# Refining an antibody against a Rieske protein

A histidine on a loop, just after a proline and a valine, is the landmark of the site on our target, a Rieske (2Fe-2S) protein from Alphaproteobacteria. The binder is an antibody Fv.

Target sequence: MSAAPAPGTVLGRLDALEDGKGKVMHGGPGGTFVVRSGDEAFAWRNLCPHAGMPLAMPDGRVLVHQGQNIVCPVHGASFDVRSGACTGGPAAGDELTAVPVDVVNGEIIVR

Starting antibody: VH: QVQLVQSGAEVKKPGSSVKVSCKASGYTFTDYTVSWVRQAPGQGLEWMGRILPIVNFPNYAQKFQGRVTITADKSTSTAYMELSSLRSEDTAVYYCARRNIGPDDDDEDYYWGQGTTVTVSS VL: QSVLTQPPSASGTPGQRVTISCSGSSSLVFVLLVNWYQQLPGTAPKLLIYDNSNRSRGVPDRFSGSKSGTSASLAISGLQSEDEADYYCAAEYYDKLEMVFGGGIKLTVL

Here is the predicted structure of the unmutated complex.
């Protein structure tokens, strides 16, 4: 698992994401993914807390149900896009590791 | 208690298709993947694929890509596996299975259906 | 034999420790978590070890699992006649999102 991106790192542009969708935007498979919700972005470390494997698909896409839940493609655990808390499946009581970001002039920037 | 109940045995001719059902009960169907595994007589276990019902997202083993279709019906808590262009080598017991987090969080088990025997002969 | 390889058979005598191996191909990107299954004749498989080293509920502590790189081992100490069965490893290969079973190993207790 690669190091968390440092504060000030630009992960990418918000308009590279469709609303309600997510993808890996930094550090490849062991890195960081971002999910867009309207004009907001939520970034998380690409690691399922249950199994210790990446949540994103190998091509970098992140499965998101109804713009609200990030879903692990292997075990089916789901996590709230905004809080990272488990919302269902085998990872009950777990949460994703946040990478706090701001959207500044259309850029997604690590705090 | 978790149960996976599969449809009954089938006898099929080469070139036809078979669709096996797997009805789940005792848990929230959309929270877990359902896998399909087969075992030919005297042979080992062979993973065919799985489905994630909440988003209707299947994954297939490369060997079966193009011949297998795995689906889920959330309203009936039922997964299906359909295998087309059947050959004699497809004669096997077909299992659905779901990974379990045991009665408490420190154990895991798999729940298996009872198996469905599919015989392909002319 | 491009994915998970197990020897076809193994044997031991009661009281012995036996180790059953499972080797993965280094050409796959991630072999993260290995499960082990026991199958008695005429029955569905039973999970013994999940996520490399954790024993499933009700499995005696004489069964243990370990993993090093792309290779995994199941050890059975204090071998008993009821341990005679087929044993399968299975692993998730991340690059294709596929679960793969090894070919299985028939353990004979002499």
């Amino acid at each position: 698992m690669s190091a968390a991106p440092a504060p000030g790192t630009v992960l990418g542009r918000l308009d590279a994401l469709e609303d309600g969708k997510g993808k890996v935007m930094h550090g490849g498979p062991g890195g960081t993914f971002v999910v867009r919700s309207g004009d907001e972005a939520f970034a998380w470390r690409n690691l399922c807390p249950h199994a210790g494997m990446p949540l994103a698909m190998p091509d970098g896409r992140v499965l998101v149900h109804q713009g609200q839940n990030i879903v692990c493609p292997v075990h089916g655990a789901s996590f709230d896009v905004r809080s990272g808390a488990c919302t269902g499946g085998p990872a009950a009581g777990d949460e994703l590791t946040a990478v706090p970001v701001d959207v500044v002039n259309g850029e997604i920037i690590v705090r | 208690q978790v149960q996976l109940v599969q449809s009954g045995a089938e006898v099929k001719k080469p070139g036809s298709s078979v669709k096996v059902s797997c009805k789940a009960s005792g848990y929230t169907f959309t929270d877990y993947t359902v896998s399909w595994v087969r075992q030919a007589p005297g042979q080992g276990l062979e993973w065919m694929g799985r489905i994630l019902p909440i988003v209707n997202f299947p994954n297939y083993a490369q060997k079966f890509q193009g011949r297998v279709t795995i689906t889920a019906d959330k309203s009936t808590s039922t997964a299906y596996m359909e295998l087309s262009s059947l050959r004699s080598e497809d004669t096997a017991v077909y299992y659905c299975a779901r990974r379990n987090i045991g009665p408490d969080d420190d154990d895991e088990d798999y729940y298996w259906g009872q198996g469905t025997t599919v015989t392909v002969s002319s | 034999q491009s994915v998970l390889t197990q020897p076809p058979s193994a044997s031991g005598t009661p009281g012995q420790r036996v180790t059953i191996s499972c080797s993965g191909s280094s050409s796959l990107v991630f072999v993260l978590l290995v499960n082990w299954y026991q199958q008695l004749p005429g029955t569905a498989p039973k999970l013994l070890i999940y996520d490399n080293s954790n024993r499933s509920r009700g499995v005696p502590d004489r069964f243990s699992g370990s993993k090093s790189g792309t290779s995994a081992s199941l050890a059975i100490s204090g071998l008993q006649s009821e341990d005679e069965a087929d044993y399968y490893c299975a692993a998730e290969y991340y690059d294709k999102l596929e679960m793969v079973f090894g070919g299985g190993i028939k353990l004979t207790v002499l």

Every structure here, and every verdict on whether binding rises, falls or holds, is computed rather than measured. Each step mutates the parent sequence, the best design so far. Numbering is sequential along each chain. Antibody residues are labelled VH or VL, and all others belong to the target.

## 1. VH Arg50 to Tyr

VH Arg50, in CDR-H2, only grazes the target's Pro73 and Val74. Our calculations indicate that tyrosine here disfavors complex formation, so the parent sequence stays.

The tyrosine hydrogen-bonds to the Pro73 backbone, but VL Glu92 loses its contact with Val74 and VL Tyr94 its hydrogen bond to Met57. Fitting the rigid ring may disturb the neighbouring CDR-L3.

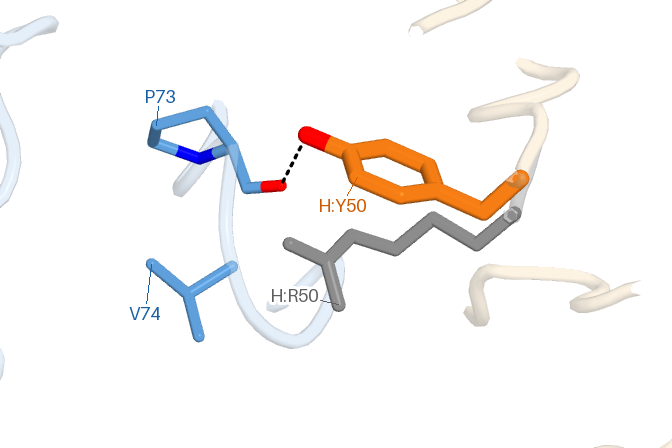
VH Arg50 to Tyr beside Pro73 and Val74, with the old side chain gray, the new one orange and target residues blue. Here and below, any dashes link polar atoms that lie close in one sampled model; the text goes by what most predictions agree on, which may be fewer bonds.

## 2. VL Leu32 to Tyr

VL Leu32, in CDR-L1, has no consistent contact with the target. With tyrosine in its place, predicted binding is much weaker than for the parent sequence, and the mutation is dropped.

The variant cannot be placed reliably on the target, so contacts cannot explain the loss.

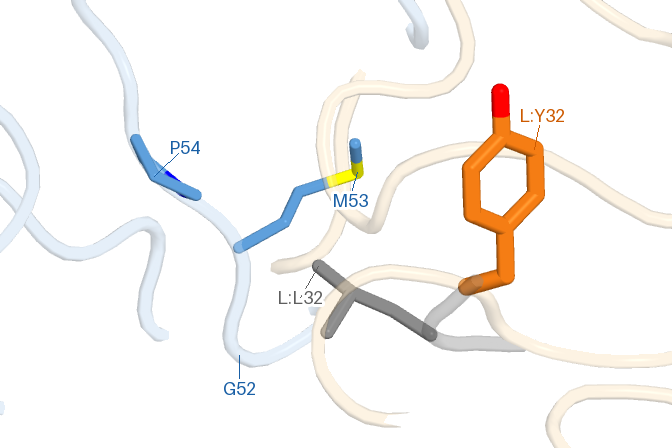
VL Leu32 to Tyr, overlaid on the parent's pose, near target Gly52, Met53 and Pro54.

## 3. VL Tyr94 to Glu

VL Tyr94, in CDR-L3, lies against Met53, Pro54 and Pro58 and hydrogen-bonds to the backbone of Ala56 and Met57. In silico, the glutamate variant's affinity falls far below that of the parent sequence, which is retained.

No dependable bound structure emerges. A short, charged side chain probably cannot replace a ring that both covers nonpolar surface and reaches the backbone.

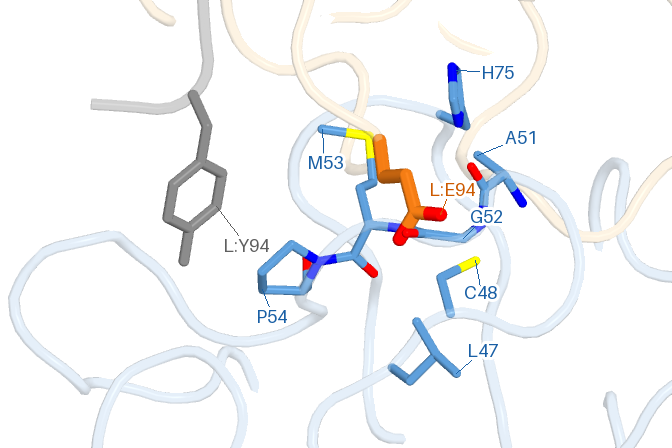
VL Tyr94 to Glu, overlaid on the parent's pose, with target residues including Ala51, Met53 and Pro54.

## 4. VL Glu92 to Arg

VL Glu92, also in CDR-L3, rests against Val74. Our calculations indicate that reversing its charge strongly disfavors complex formation, so glutamate stays.

The variant's placement is uncertain. One possibility is that a long, positively charged side chain fits poorly beside the nonpolar valine.

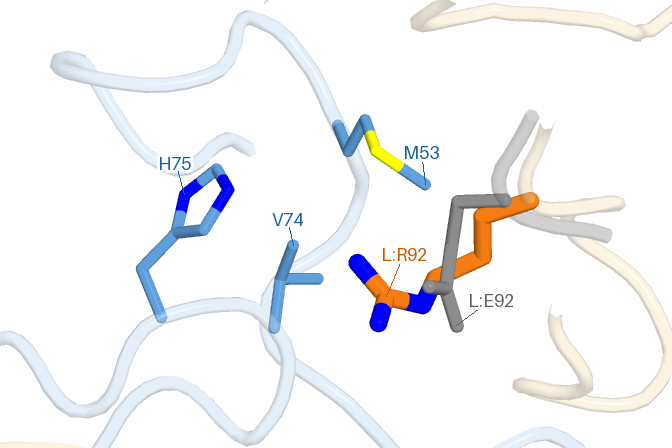
VL Glu92 to Arg, with target Met53, Val74 and His75.

## 5. VH Phe57 to Tyr

VH Phe57, in CDR-H2, sits against Met57 and Leu63. With tyrosine in place, modelled binding is about the same, and the parent sequence is unchanged.

The ring keeps both partners, while VH Asp31 loses touch with Gly88. The added hydroxyl appears to offer this hydrophobic patch little.

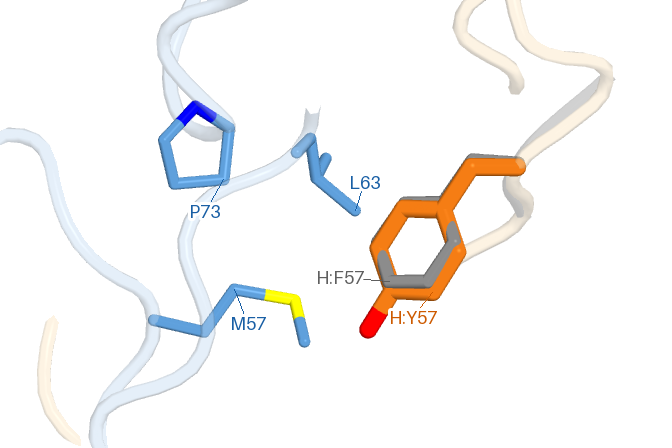
VH Phe57 to Tyr, with target Met57, Leu63 and Pro73.

## 6. VH Tyr32 to Phe, VH Arg50 to Trp, VH Asn59 to Trp and VH Arg99 to Ser

These mutations span all three VH CDRs. VH Tyr32 contacts Pro90, while the others only brush the target: VH Arg50 at Pro73 and Val74, VH Asn59 at Pro73, and VH Arg99 at His75. In silico, affinity declines sharply, and all four are discarded.

There is no trustworthy pose to inspect. Two tryptophans may crowd CDR-H2, but no single mutation can be blamed.

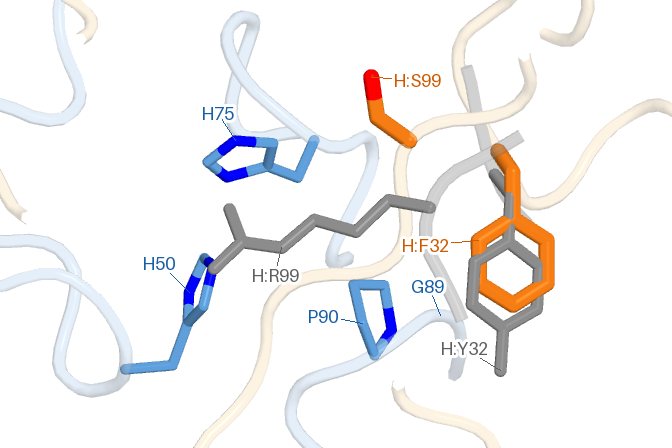
VH Tyr32 to Phe and VH Arg99 to Ser, with target His50, His75, Gly89 and Pro90.

## 7. VH Arg99 to Tyr

VH Arg99, in CDR-H3, scarcely reaches His75, the landmark histidine. Our calculations indicate that tyrosine here favors complex formation, and the variant becomes the parent sequence.

The tyrosine now packs against His75. An aromatic ring probably gives the imidazole a better surface than a flexible, charged chain does.

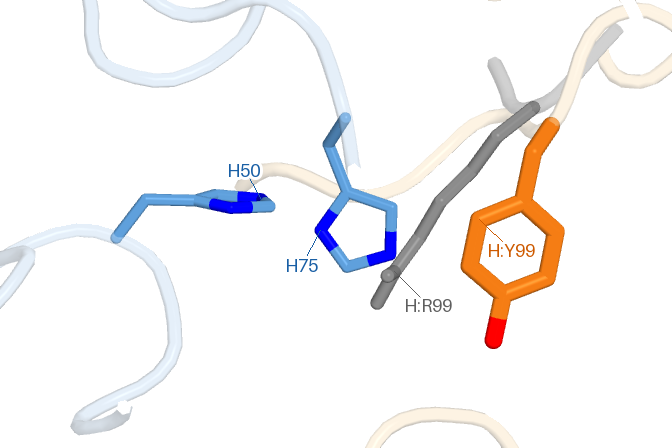
VH Arg99 to Tyr, with target His50 and His75.

## 8. VL Leu97 to Phe

VL Leu97, in CDR-L3, touches Pro58 and Pro73. With phenylalanine in place, predicted binding is similar to that of the parent sequence, so leucine remains.

The ring adds Met57 and Val74 to those partners, and VH Thr33 gains a backbone-to-backbone hydrogen bond with His75. Extra contacts alone thus do not guarantee a better prediction.

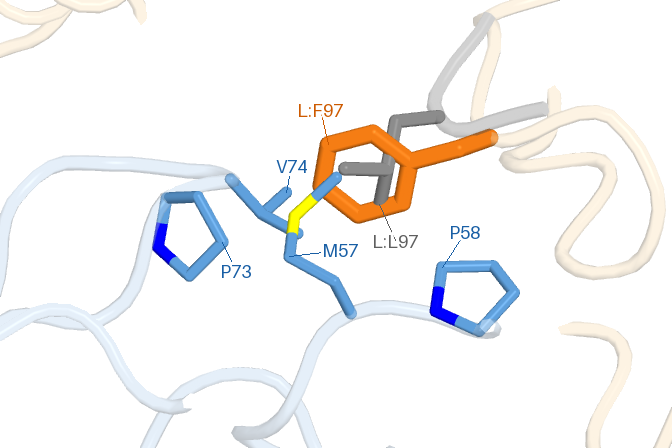
VL Leu97 to Phe, with target Met57, Pro58, Pro73 and Val74.

## 9. VL Glu92 to Phe

VL Glu92 still lies against Val74. In silico, the phenylalanine variant's affinity improves over the parent sequence, and the mutation is carried forward.

The ring also contacts Val74. VH Arg50 trades packing on Val74 for hydrogen bonds to the Pro73 and Val74 backbone, and VH Leu52 reaches Pro73. Meanwhile, VH Thr33 loses its bond to Val74 and VH Tyr32 its contact with Gly89. The valine likely prefers a nonpolar ring to either charged side chain, although the surrounding rearrangement may contribute.

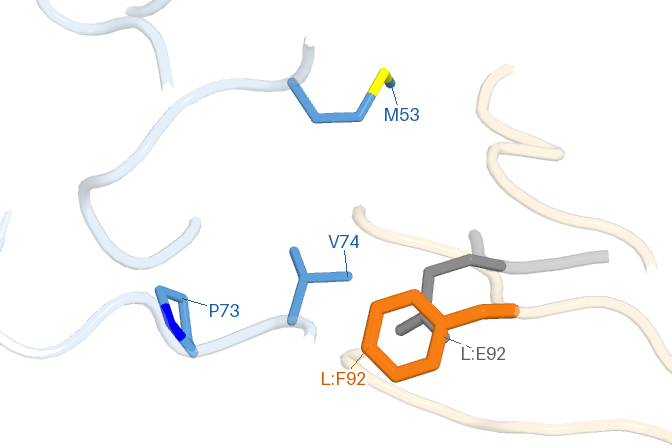
VL Glu92 to Phe, with target Met53, Pro73 and Val74.

## 10. VH Ile101 to Leu

VH Ile101, in CDR-H3, lightly touches His50 and Pro90. Our calculations indicate that leucine is roughly neutral toward complex formation, and it is not adopted.

The leucine meets His75, and its backbone hydrogen-bonds to His50. These similar side chains seem interchangeable here.

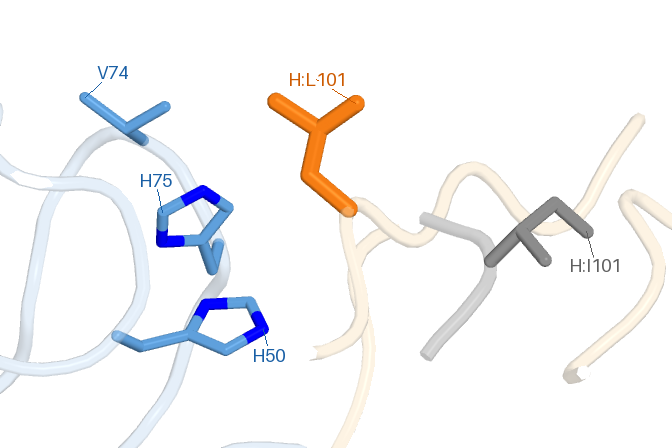
VH Ile101 to Leu, with the parent overlaid on the new pose, near target His50, Val74 and His75.

## 11. VH Thr33 to Phe, VH Ile54 to Leu, VH Pro103 to Arg and VL Leu33 to Tyr

VH Thr33 (CDR-H1) contacts His75. VH Ile54 (CDR-H2) touches His65 and Val71, and its backbone hydrogen-bonds to His65. VH Pro103 (CDR-H3) meets His50 and Pro90, and VL Leu33 (CDR-L1) meets Ala51. With all four mutations in place, predicted binding is stronger, and they enter the parent sequence together.

VH Phe33 covers Pro73, His75 and Gly76, while VL Tyr33 covers Met53, Val74 and His75. VH Arg103 forms a salt bridge with Asp94, and VH Leu54 keeps only the His65 packing. Elsewhere, VL Leu32 gains Pro54 and Val74, and VL Tyr94 gains Val74, while VH Asp31 leaves Gly88 and Gly89 and VH Leu52 leaves Pro73. Both the rings around His75 and the charge pair plausibly help, but their shares cannot be separated.

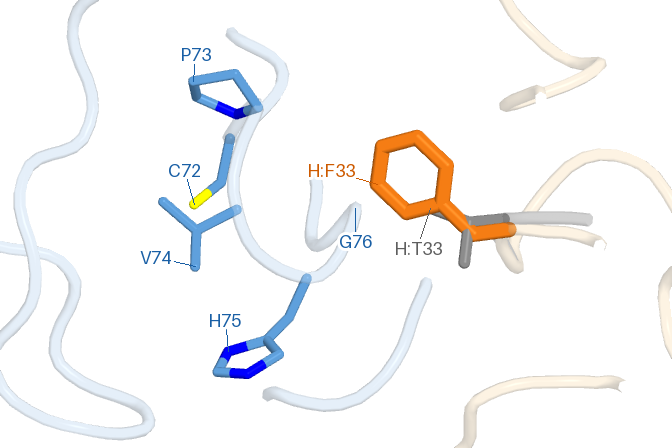
VH Thr33 to Phe, with target residues Cys72 through Gly76.

## 12. VH Leu52 to Ile, VH Leu54 to Lys, VL Asp51 to Leu and VL Leu97 to Ile

VH Leu52 touches Gly76, VH Leu54 touches His65, and VL Leu97 touches Met57 and Pro58. VL Asp51, in CDR-L2, hydrogen-bonds to His75. In silico, this variant's affinity declines, so the parent sequence stands.

VH Ile52 shifts to Pro73, and VH Lys54 adds hydrogen bonds to Ser78 and, through its backbone, His65. VL Ile97 keeps only Pro58, and VL Leu51 meets Met53 instead of bonding to His75. Losing that bond, along with the one from VH Arg50 to Val74, may outweigh the gains, though no mutation is isolated.

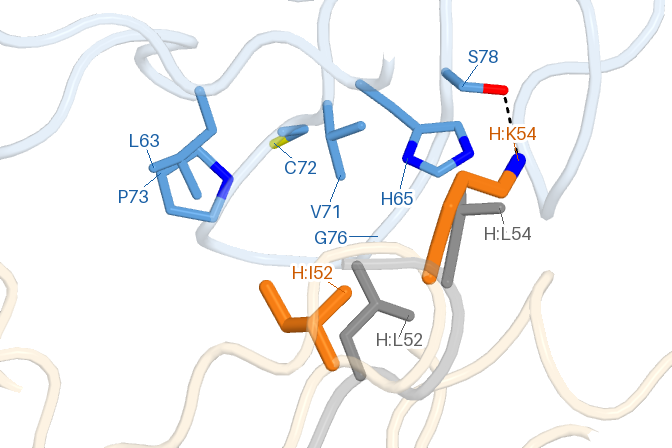
VH Leu54 to Lys and VH Leu52 to Ile, with target residues including His65, Pro73, Gly76 and Ser78.

## 13. VH Phe33 to Arg, VH Leu54 to Phe, VL Phe92 to Leu and VL Asp95 to Leu

VH Phe33 spans Pro73, His75 and Gly76, and VH Leu54 contacts His65. In CDR-L3, VL Phe92 contacts Val74 and VL Asp95 skims Pro58. Our calculations indicate that this combination strongly disfavors complex formation, and it is set aside.

VH Arg33 keeps His75 and bonds to the Val74 backbone, VH Phe54 moves to Thr87, and VL Leu92 and VL Leu95 pack against Val74 and Pro58, respectively. VH Phe57 loses Met57, and both VL Leu32 and VL Tyr94 lose Pro54. Reduced nonpolar packing is a likely cause, but it cannot be traced to one mutation.

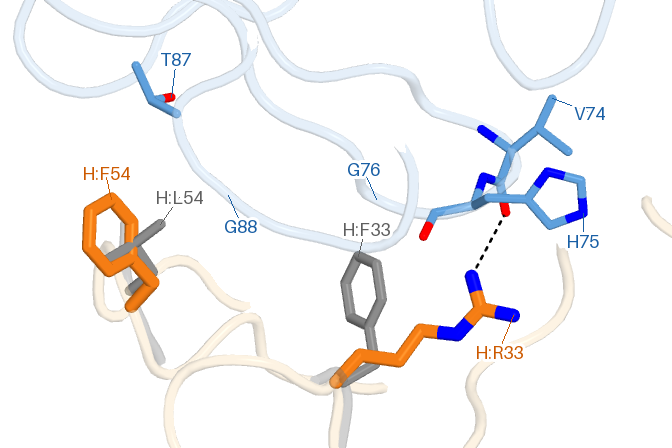
VH Phe33 to Arg and VH Leu54 to Phe, with the parent overlaid on the new pose, near target Val74, His75, Gly76 and Thr87.

## 14. VH Phe33 to His, VH Leu54 to Met, VL Tyr33 to Thr and VL Leu97 to Tyr

VH Phe33 and VL Tyr33 both lie against His75 and its neighbours, VH Leu54 against His65, and VL Leu97 against Met57 and Pro58. With these mutations in place, binding is expected to be far weaker, and none is kept.

VH His33 contacts Val74 and His75 and bonds to the Pro73 backbone. VH Met54 adds a backbone hydrogen bond to His65, and VL Tyr97 adds Pro73. However, VL Thr33 makes no lasting contact, VL Leu32 loses Pro54 and Val74, and VL Asp51 loses its His75 bond. This loosening on the VL side may explain the result, though any of the four could contribute.

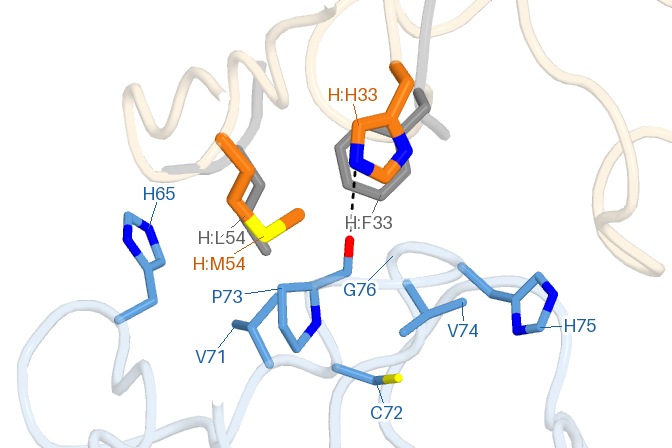
VH Phe33 to His and VH Leu54 to Met, with target His65 and Val71 through Gly76.

## The resulting design

The best design is the one from step 11, predicted to bind far better than the start. It carries VH Thr33 to Phe, VH Ile54 to Leu, VH Arg99 to Tyr, VH Pro103 to Arg, VL Leu33 to Tyr and VL Glu92 to Phe, and its interface is modelled with confidence.

Final antibody: VH: QVQLVQSGAEVKKPGSSVKVSCKASGYTFTDYFVSWVRQAPGQGLEWMGRILPLVNFPNYAQKFQGRVTITADKSTSTAYMELSSLRSEDTAVYYCARYNIGRDDDDEDYYWGQGTTVTVSS VL: QSVLTQPPSASGTPGQRVTISCSGSSSLVFVLYVNWYQQLPGTAPKLLIYDNSNRSRGVPDRFSGSKSGTSASLAISGLQSEDEADYYCAAFYYDKLEMVFGGGIKLTVL

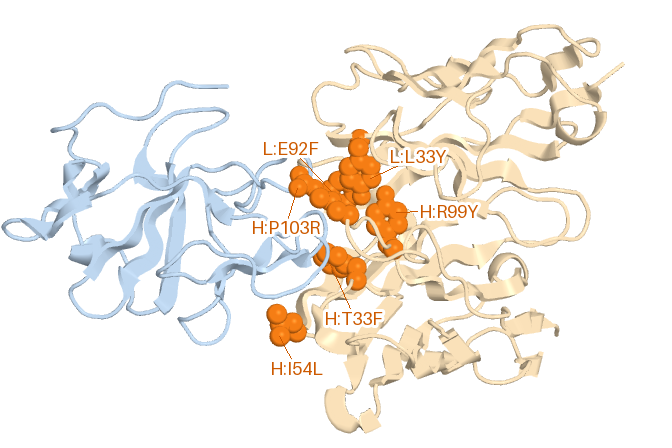
The final complex, with the target pale blue, the antibody pale orange and side chains that differ from the start as orange spheres.

## What this target wants

The predictions favor aromatic side chains around Pro73, Val74 and His75. VL Phe92 and VH Tyr99 each help as single mutations, although the latter is not among the final model's main contacts. VH Phe33 and VL Tyr33 are supported only as part of a group, as is the salt bridge from VH Arg103 to Asp94.

They also favor keeping VL Tyr94 against Pro54 and Pro58, with hydrophobic side chains at VH 57 and VL 97 beside Met57, where going larger brings no clear gain. Polar residues suit positions with a specific partner: VH Arg50 with the Pro73 and Val74 backbone, and VL Asp51 with His75.

The predictions argue against charge at VL 92, glutamate at VL 94, tyrosine at VH 50 or VL 32, and combinations that replace the rings around His75 with smaller or more polar side chains.